Side-chain replacements in a minibinder against an Rrf2 family regulator

The target was an Rrf2 family transcriptional regulator from unclassified Elusimicrobiota.

Target sequence: MNRTLAYGLACLQYLGANNGGSWNQVADIARFQGLPAPYCNKVLQALVHAGFVESLKGKGYRLRKDLDDISVWALMEAFTFNGAPAPEREEIPGRLYKKLREEVNNWLVGLTVQDIIEMMREEDRQKEERARKAKGESPLTGAAEE

Starting binder sequence: SNERLIAILREVADQTKDPGERDFFRKFADHIEENDIDPSDPEGRRQVFRFLMENFDLFSPFDKNGF

Predicted complex (target, then binder):
Amino acid sequence: MNRTLAYGLACLQYLGANNGGSWNQVADIARFQGLPAPYCNKVLQALVHAGFVESLKGKGYRLRKDLDDISVWALMEAFTFNGAPAPEREEIPGRLYKKLREEVNNWLVGLTVQDIIEMMREEDRQKEERARKAKGESPLTGAAEE
Amino acid sequence: SNERLIAILREVADQTKDPGERDFFRKFADHIEENDIDPSDPEGRRQVFRFLMENFDLFSPFDKNGF
Repeated sequence: MNRTLAYGLACLQYLGANNGGSWNQVADIARFQGLPAPYCNKVLQALVHAGFVESLKGKGYRLRKDLDDISVWALMEAFTFNGAPAPEREEIPGRLYKKLREEVNNWLVGLTVQDIIEMMREEDRQKEERARKAKGESPLTGAAEE
Repeated sequence: SNERLIAILREVADQTKDPGERDFFRKFADHIEENDIDPSDPEGRRQVFRFLMENFDLFSPFDKNGF
């Protein structure tokens, strides 16, 4: 499941980068993401079911929503219980479950798939910069010469 | 403020029968409280999302139903 959500983000990143109205073949998405096409297709089908992606037989996949319009909460729900999660069970009142969903959604409402992709890119850049500085710079650089 | 979400998560945990689901909701509330996570802070929102990603398996219907 955690791997599936990460693959969902990767698929959405690919489709966002290729959102000029063209359809994207699963083989190309899977090759770019480095994963088997059957896993990629399962992930894309979940995204279609959630309404984020559309598919056309023989054509492939494309975004139905901008990545700025897909909340991370909605993405998580696409890969979680679509049936009867614990809050909907008879021992958990439906009002309490609704209250939980509303509060978590309110926390995450400003956080989109685009934000997560950008945050992950920024983290990767910072890791690369630290690694480059550790190899190329002494910790004691910058001593005054005059 | 994080207090309302913490309270709701603990209330849900107290009412769930399944030990795995109860543990998830308690861990979630504890994580927010221990790290003083603030919903107005983008890093705080990202930390909530990463916690949910890492612990999502506790509620995974896909392992049983189709993936």

All structures and effects on binding described here were computed, and none was measured.

The first mutant changed the binder's Q to Y at position 15 and D to T at position 57. Applied to the starting design, the pair was predicted to be neutral for binding. In helix 1, Y15 added target I92 to the glutamine's contacts with P93 and L96, while position 57 in helix 3 still only grazed the target. The pose shifted, but the starting design remained the reference, the best design so far.

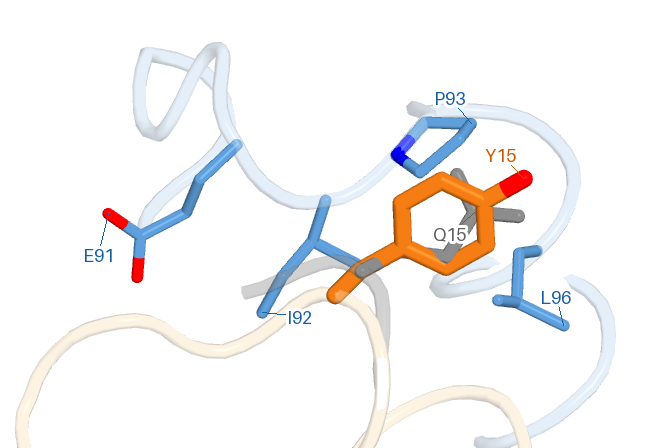
Q to Y at position 15, with the old side chain gray, the new one orange, and target E91, I92, P93 and L96 blue. Only one of the repeated predictions is pictured each time, with dashes for its possible hydrogen bonds; the text counts only contacts that most of the models share.

In the model, M to D at position 53 made the binder stickier toward the target. This helix 3 methionine had rested against target L5, whereas the aspartate formed a salt bridge with target R3 and a hydrogen bond to the A6 backbone. The binder also shifted, gaining contacts with target M76, V104 and W107, so the benefit may have been spread across the interface. This mutant became the reference.

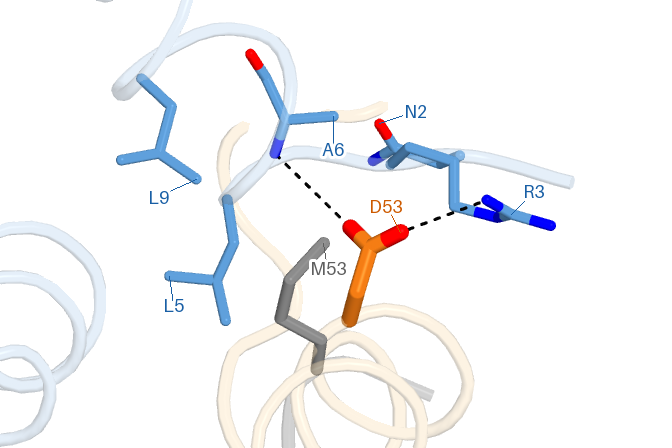
M to D at position 53, with target N2, R3, L5, A6 and L9.

Checked in silico, Q to N at position 15 looked like an even trade. Both amides touched target L96, suggesting that the extra length of glutamine mattered little. The reference kept Q15.

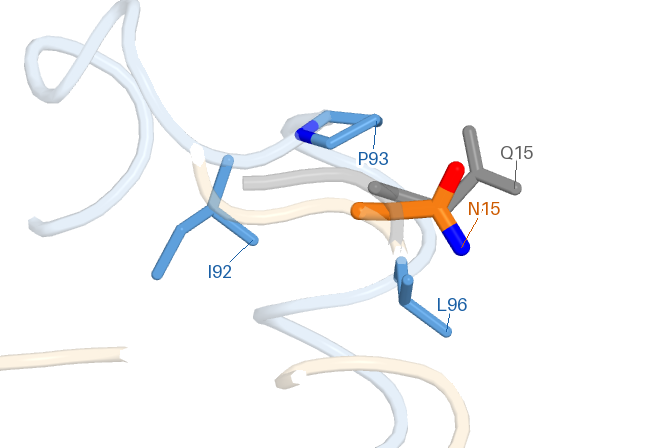
Q to N at position 15, with target I92, P93 and L96.

With I to L at position 8, the binder was expected to bind just as strongly. Either hydrophobic isomer reached from helix 1 to target K99, L100 and E103, and I8 was retained.

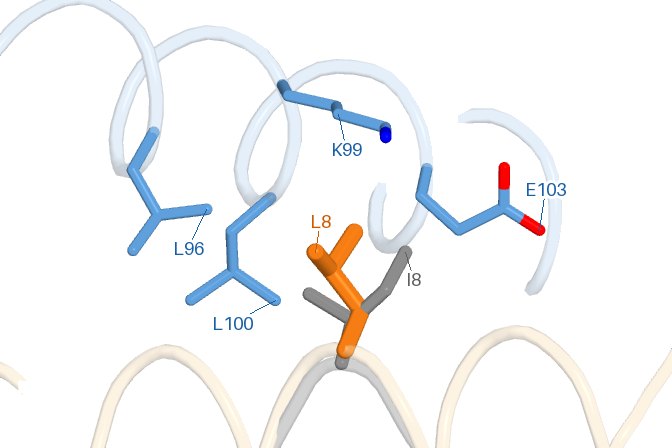
I to L at position 8, with target L96, K99, L100 and E103.

Applied to the reference, E to Y at position 21 and F to N at position 62 favored predicted binding, and both were carried forward. In helix 2, Y21 exchanged a salt bridge with target R89 for nonpolar contact with I92. In the terminal loop, N62 gave up the phenylalanine's hold on target T4, Y39, K42, V43, A46 and F79, but binder F67 occupied that patch in the new reference. Binder F59 also gained contact with target W73, and S60 a hydrogen bond to target T80. Neither replacement could be credited alone.

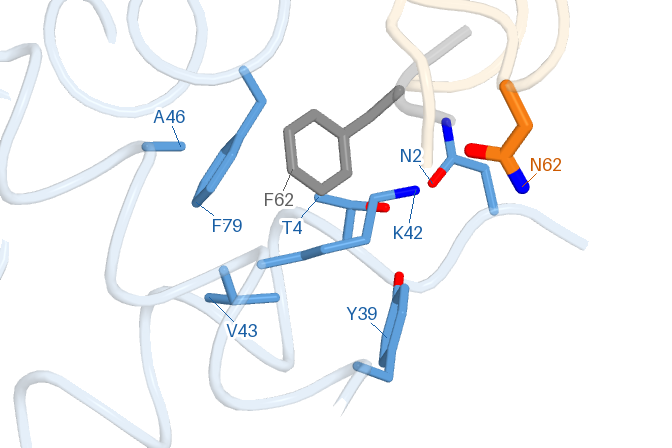
F to N at position 62, with target T4, Y39, K42, V43, A46 and F79.

V to Q at position 12, together with F to H at position 59, left the modelled binder less sticky, and the mutant was discarded. V12 in helix 1 had nestled among target I92, L96 and L100; glutamine lost I92, though it hydrogen bonded to the target's Y97 backbone. F59 in helix 3 had covered target W73, M76 and T80, of which histidine kept only T80. Added polarity at either hydrophobic site could have been responsible.

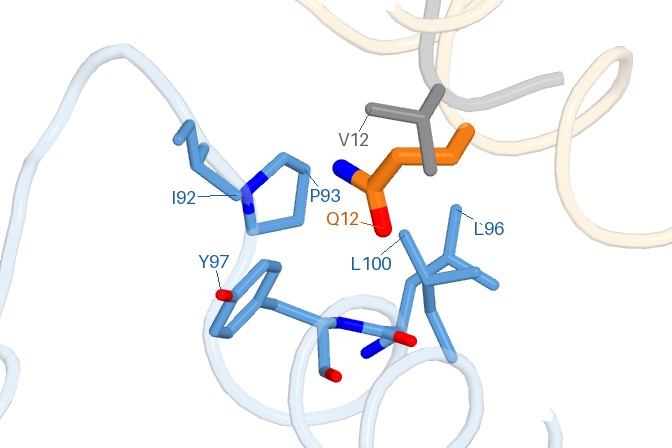
V to Q at position 12, with target I92, L96, Y97 and L100.

On computation, L to W at position 52 looked like a large downgrade, and it was not kept. Both residues lay against target V72 and M76, so the local contacts alone did not explain the loss. The bulky indole may have displaced helix 3, since binder R45 lost its salt bridge with target D115 and binder F56 lost touch with target N2.

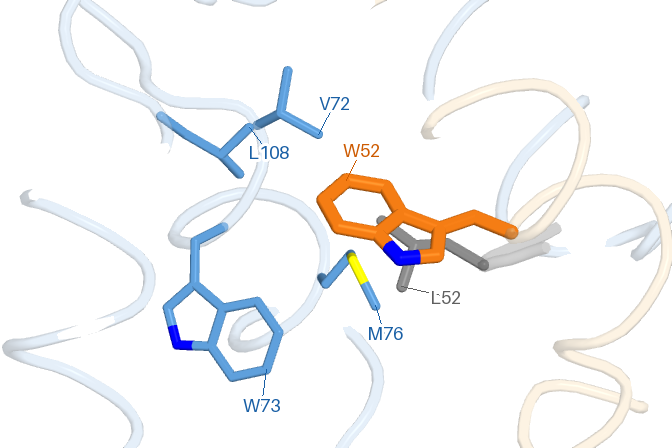
L to W at position 52, with target V72, W73, M76 and L108.

Given I to A at position 37 and D to T at position 53, the binder was predicted to bind about as strongly, and the reference stood. The smaller loop residue A37 still reached target W107. D53 no longer made its salt bridge in the reference and only brushed target N2 and L5, so threonine, which settled against L5, apparently had little to replace.

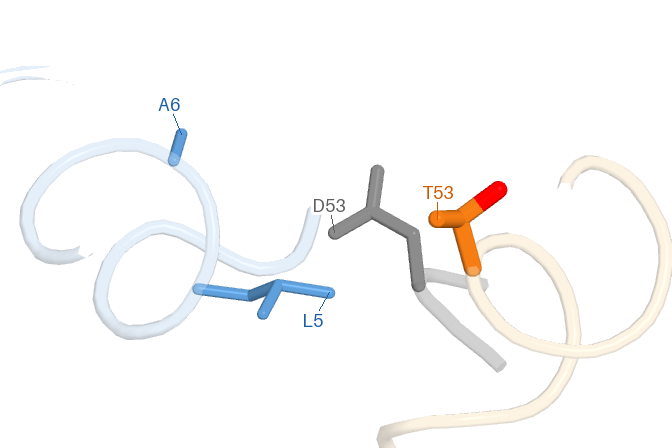
D to T at position 53, with target L5 and A6.

Introduced into the reference, S to K at position 60 and G to Q at position 66 were computed to be neutral and were set aside. The terminal loop lost the hydrogen bonds from S60 to target F79 and T80, and from the G66 backbone to target K42. These bonds may have contributed little, or new contacts such as binder F28 with target W73 may have compensated.

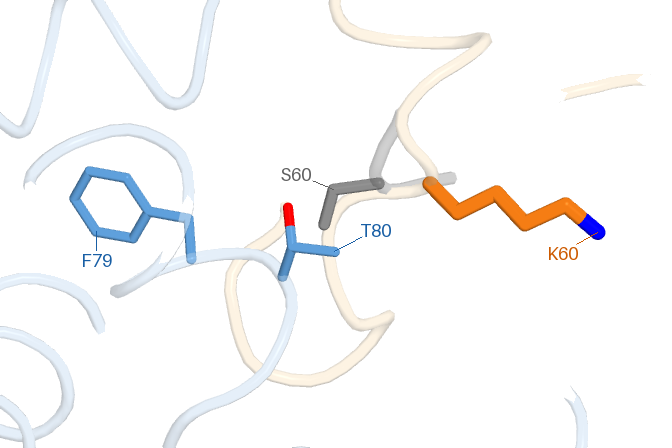
S to K at position 60, with target F79 and T80.

In the prediction, V to I at position 48 and L to Q at position 52 rendered the binder less sticky, and neither was retained. In helix 3, I48 kept target W107 and L108 and added L111, while Q52 kept target M76 but lost V72. A polar amide on that hydrophobic surface was a plausible cause, although it was not tested alone and binder R50 also lost its salt bridge with target E123.

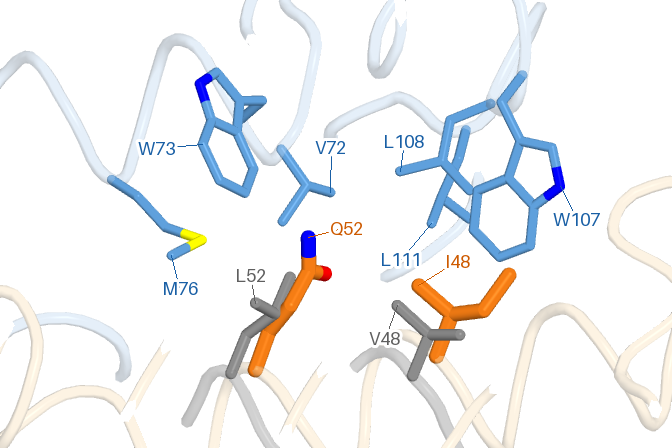
L to Q at position 52 and V to I at position 48, with target V72, M76, W107, L108 and L111.

Tested in silico, Y to M at position 21 and N to F at position 62 appeared to make little difference, leaving the reference unchanged. M21 kept target I92 and added F81. The restored F62 returned to its old patch, while binder F67 lost target T4 and K42. The two rings seemed to compete for one surface.

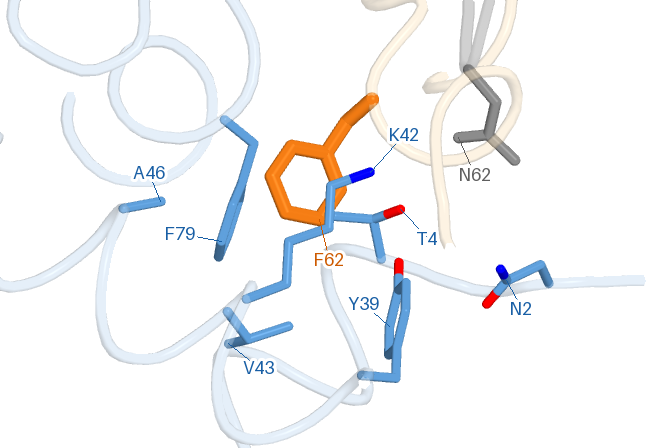
N to F at position 62, with target T4, Y39, K42, V43, A46 and F79.

With R to M at position 45 and F to E at position 59, the binder was expected to bind far less strongly, and the mutant was dropped. In helix 3, M45 found target L108, I116 and M119 but could not replace the salt bridge with D115. E59 made no lasting contact where the ring had covered target W73, M76 and T80, and the pose shifted. Either loss could have been costly.

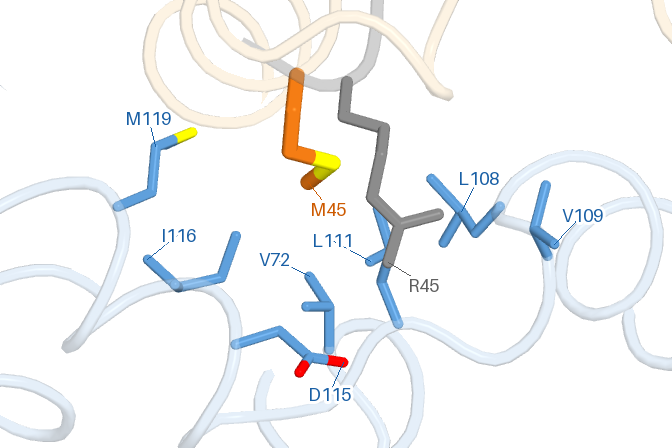
R to M at position 45, with target L108, L111, D115, I116 and M119.

Applied together, V to T at position 48 and S to T at position 60 were predicted to be neutral and were not adopted. T48, similar in shape to valine, stayed on target W107 and traded L108 for L111. T60 touched target T80 without the serine's hydrogen bonds, again suggesting that they were dispensable.

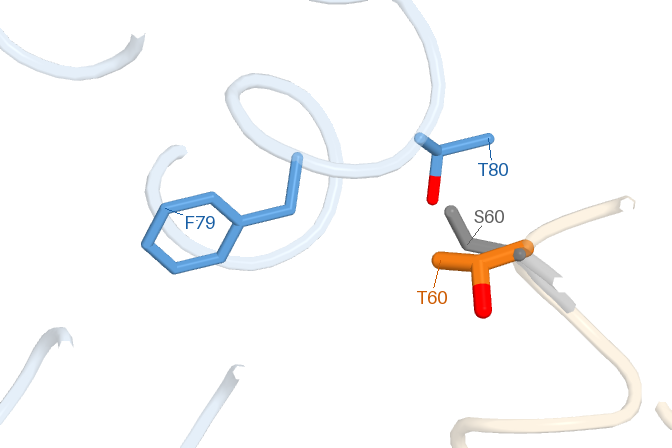
S to T at position 60, with target F79 and T80.

As modelled, S to A at position 60 and N to Q at position 62 made the binder no more or less sticky. Alanine lay against target F79 and T80 with no hydroxyl to offer, and Q62 lost only the asparagine's faint contacts with target N2 and T4. The reference stayed as it was.

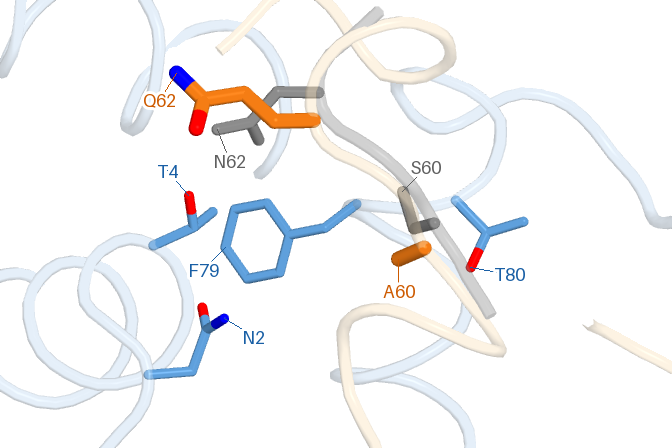
S to A at position 60 and N to Q at position 62, with target N2, T4, F79 and T80.

Checked computationally, P to I at position 39 and F to R at position 67 looked like a downgrade and were rejected. The loop residue I39 kept target W107 and added L108. R67, however, abandoned the patch around target Y39, V43 and F79, and the hydrogen bonds from binder S60 and G66 disappeared too. The terminal loop had probably lost its aromatic anchor, though position 39 could have contributed.

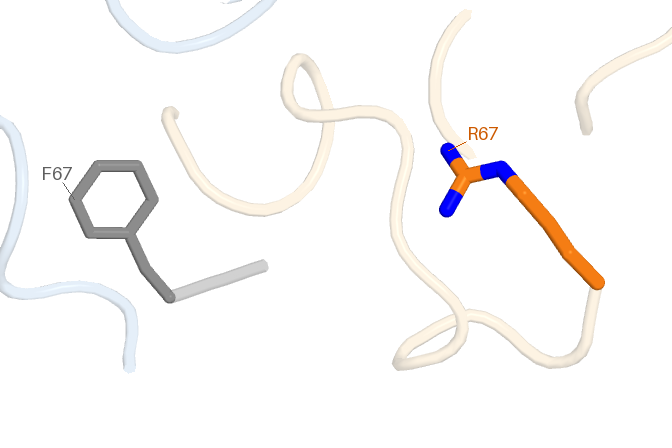
F to R at position 67, with the old binder laid onto the new pose and no target residue near enough to draw.

Carrying F to M at position 28 and R to I at position 45, the binder was predicted to bind much less strongly, so the reference stood. M28 in helix 2 leaned on target W73, which F28 had only skimmed. I45 touched target L111, I116 and M119, but the salt bridge to D115 vanished, as did that between binder R50 and target E123. Extra nonpolar contact again seemed a poor substitute for paired charges.

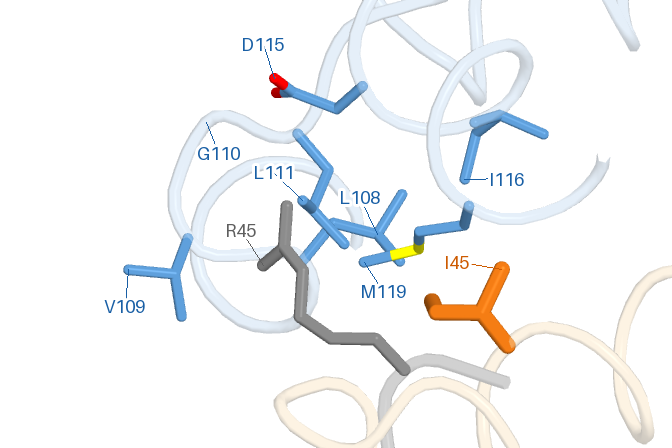
R to I at position 45, with target L111, D115, I116 and M119.

Applied to the reference, L to W at position 5 and N to S at position 65 disfavored predicted binding and were not kept. W5 in helix 1 met target E103, V104 and W107 just as leucine had, and loop position 65 remained peripheral. Hydrogen bonds from binder N2 to target W107 and from binder S60 to the target's F79 backbone were lost. Crowding by the indole was possible, but the contacts gave no clear cause.

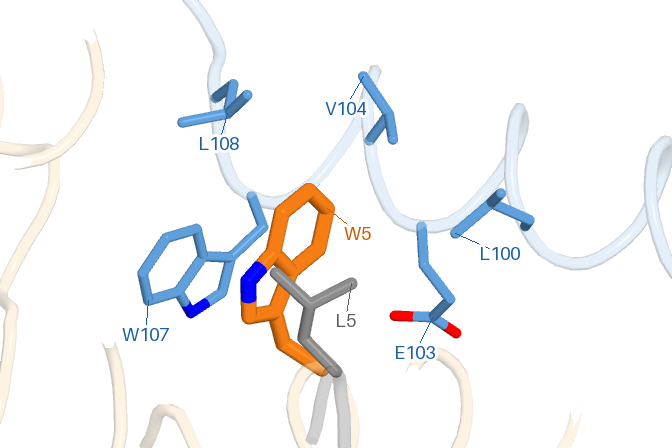
L to W at position 5, with target L100, E103, V104, W107 and L108.

The best design overall carried E to Y at position 21, M to D at position 53 and F to N at position 62. It was predicted to bind far better than the start, with a confidently modelled interface.

Final binder sequence: SNERLIAILREVADQTKDPGYRDFFRKFADHIEENDIDPSDPEGRRQVFRFLDENFDLFSPNDKNGF

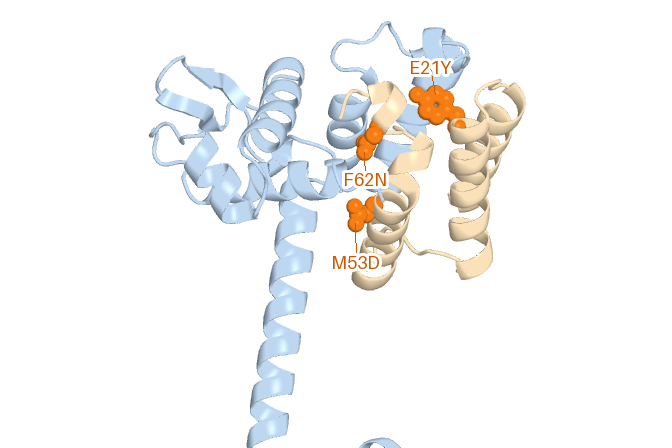
The final complex, with the target pale blue, the binder pale orange and the side chains that differ from the start as orange spheres.

The predictions favored a binder that covered the target's hydrophobic surfaces with well-fitted nonpolar side chains. Aliphatic residues at binder positions 5, 8 and 12 followed the target from I92 to W107, with V48 against target W107 and L108 and L52 against target V72 and M76. Binder F24, F25, F56 and F59 gathered around target W73 and M76, and one phenylalanine in the terminal loop appeared sufficient for the patch around target Y39 and F79. Beside these surfaces, binder R4, R45 and R50 paired with target E103, D115 and E123, respectively. The better designs had a small polar residue at position 53 and tyrosine or methionine at position 21, while positions 15 and 60 tolerated several side chains.

The clearest thing to avoid, by these predictions, was tryptophan at position 52. Evidence from paired replacements also argued against tryptophan at position 5, polar or charged residues at positions 12, 52, 59 and 67, and a nonpolar residue in place of R45.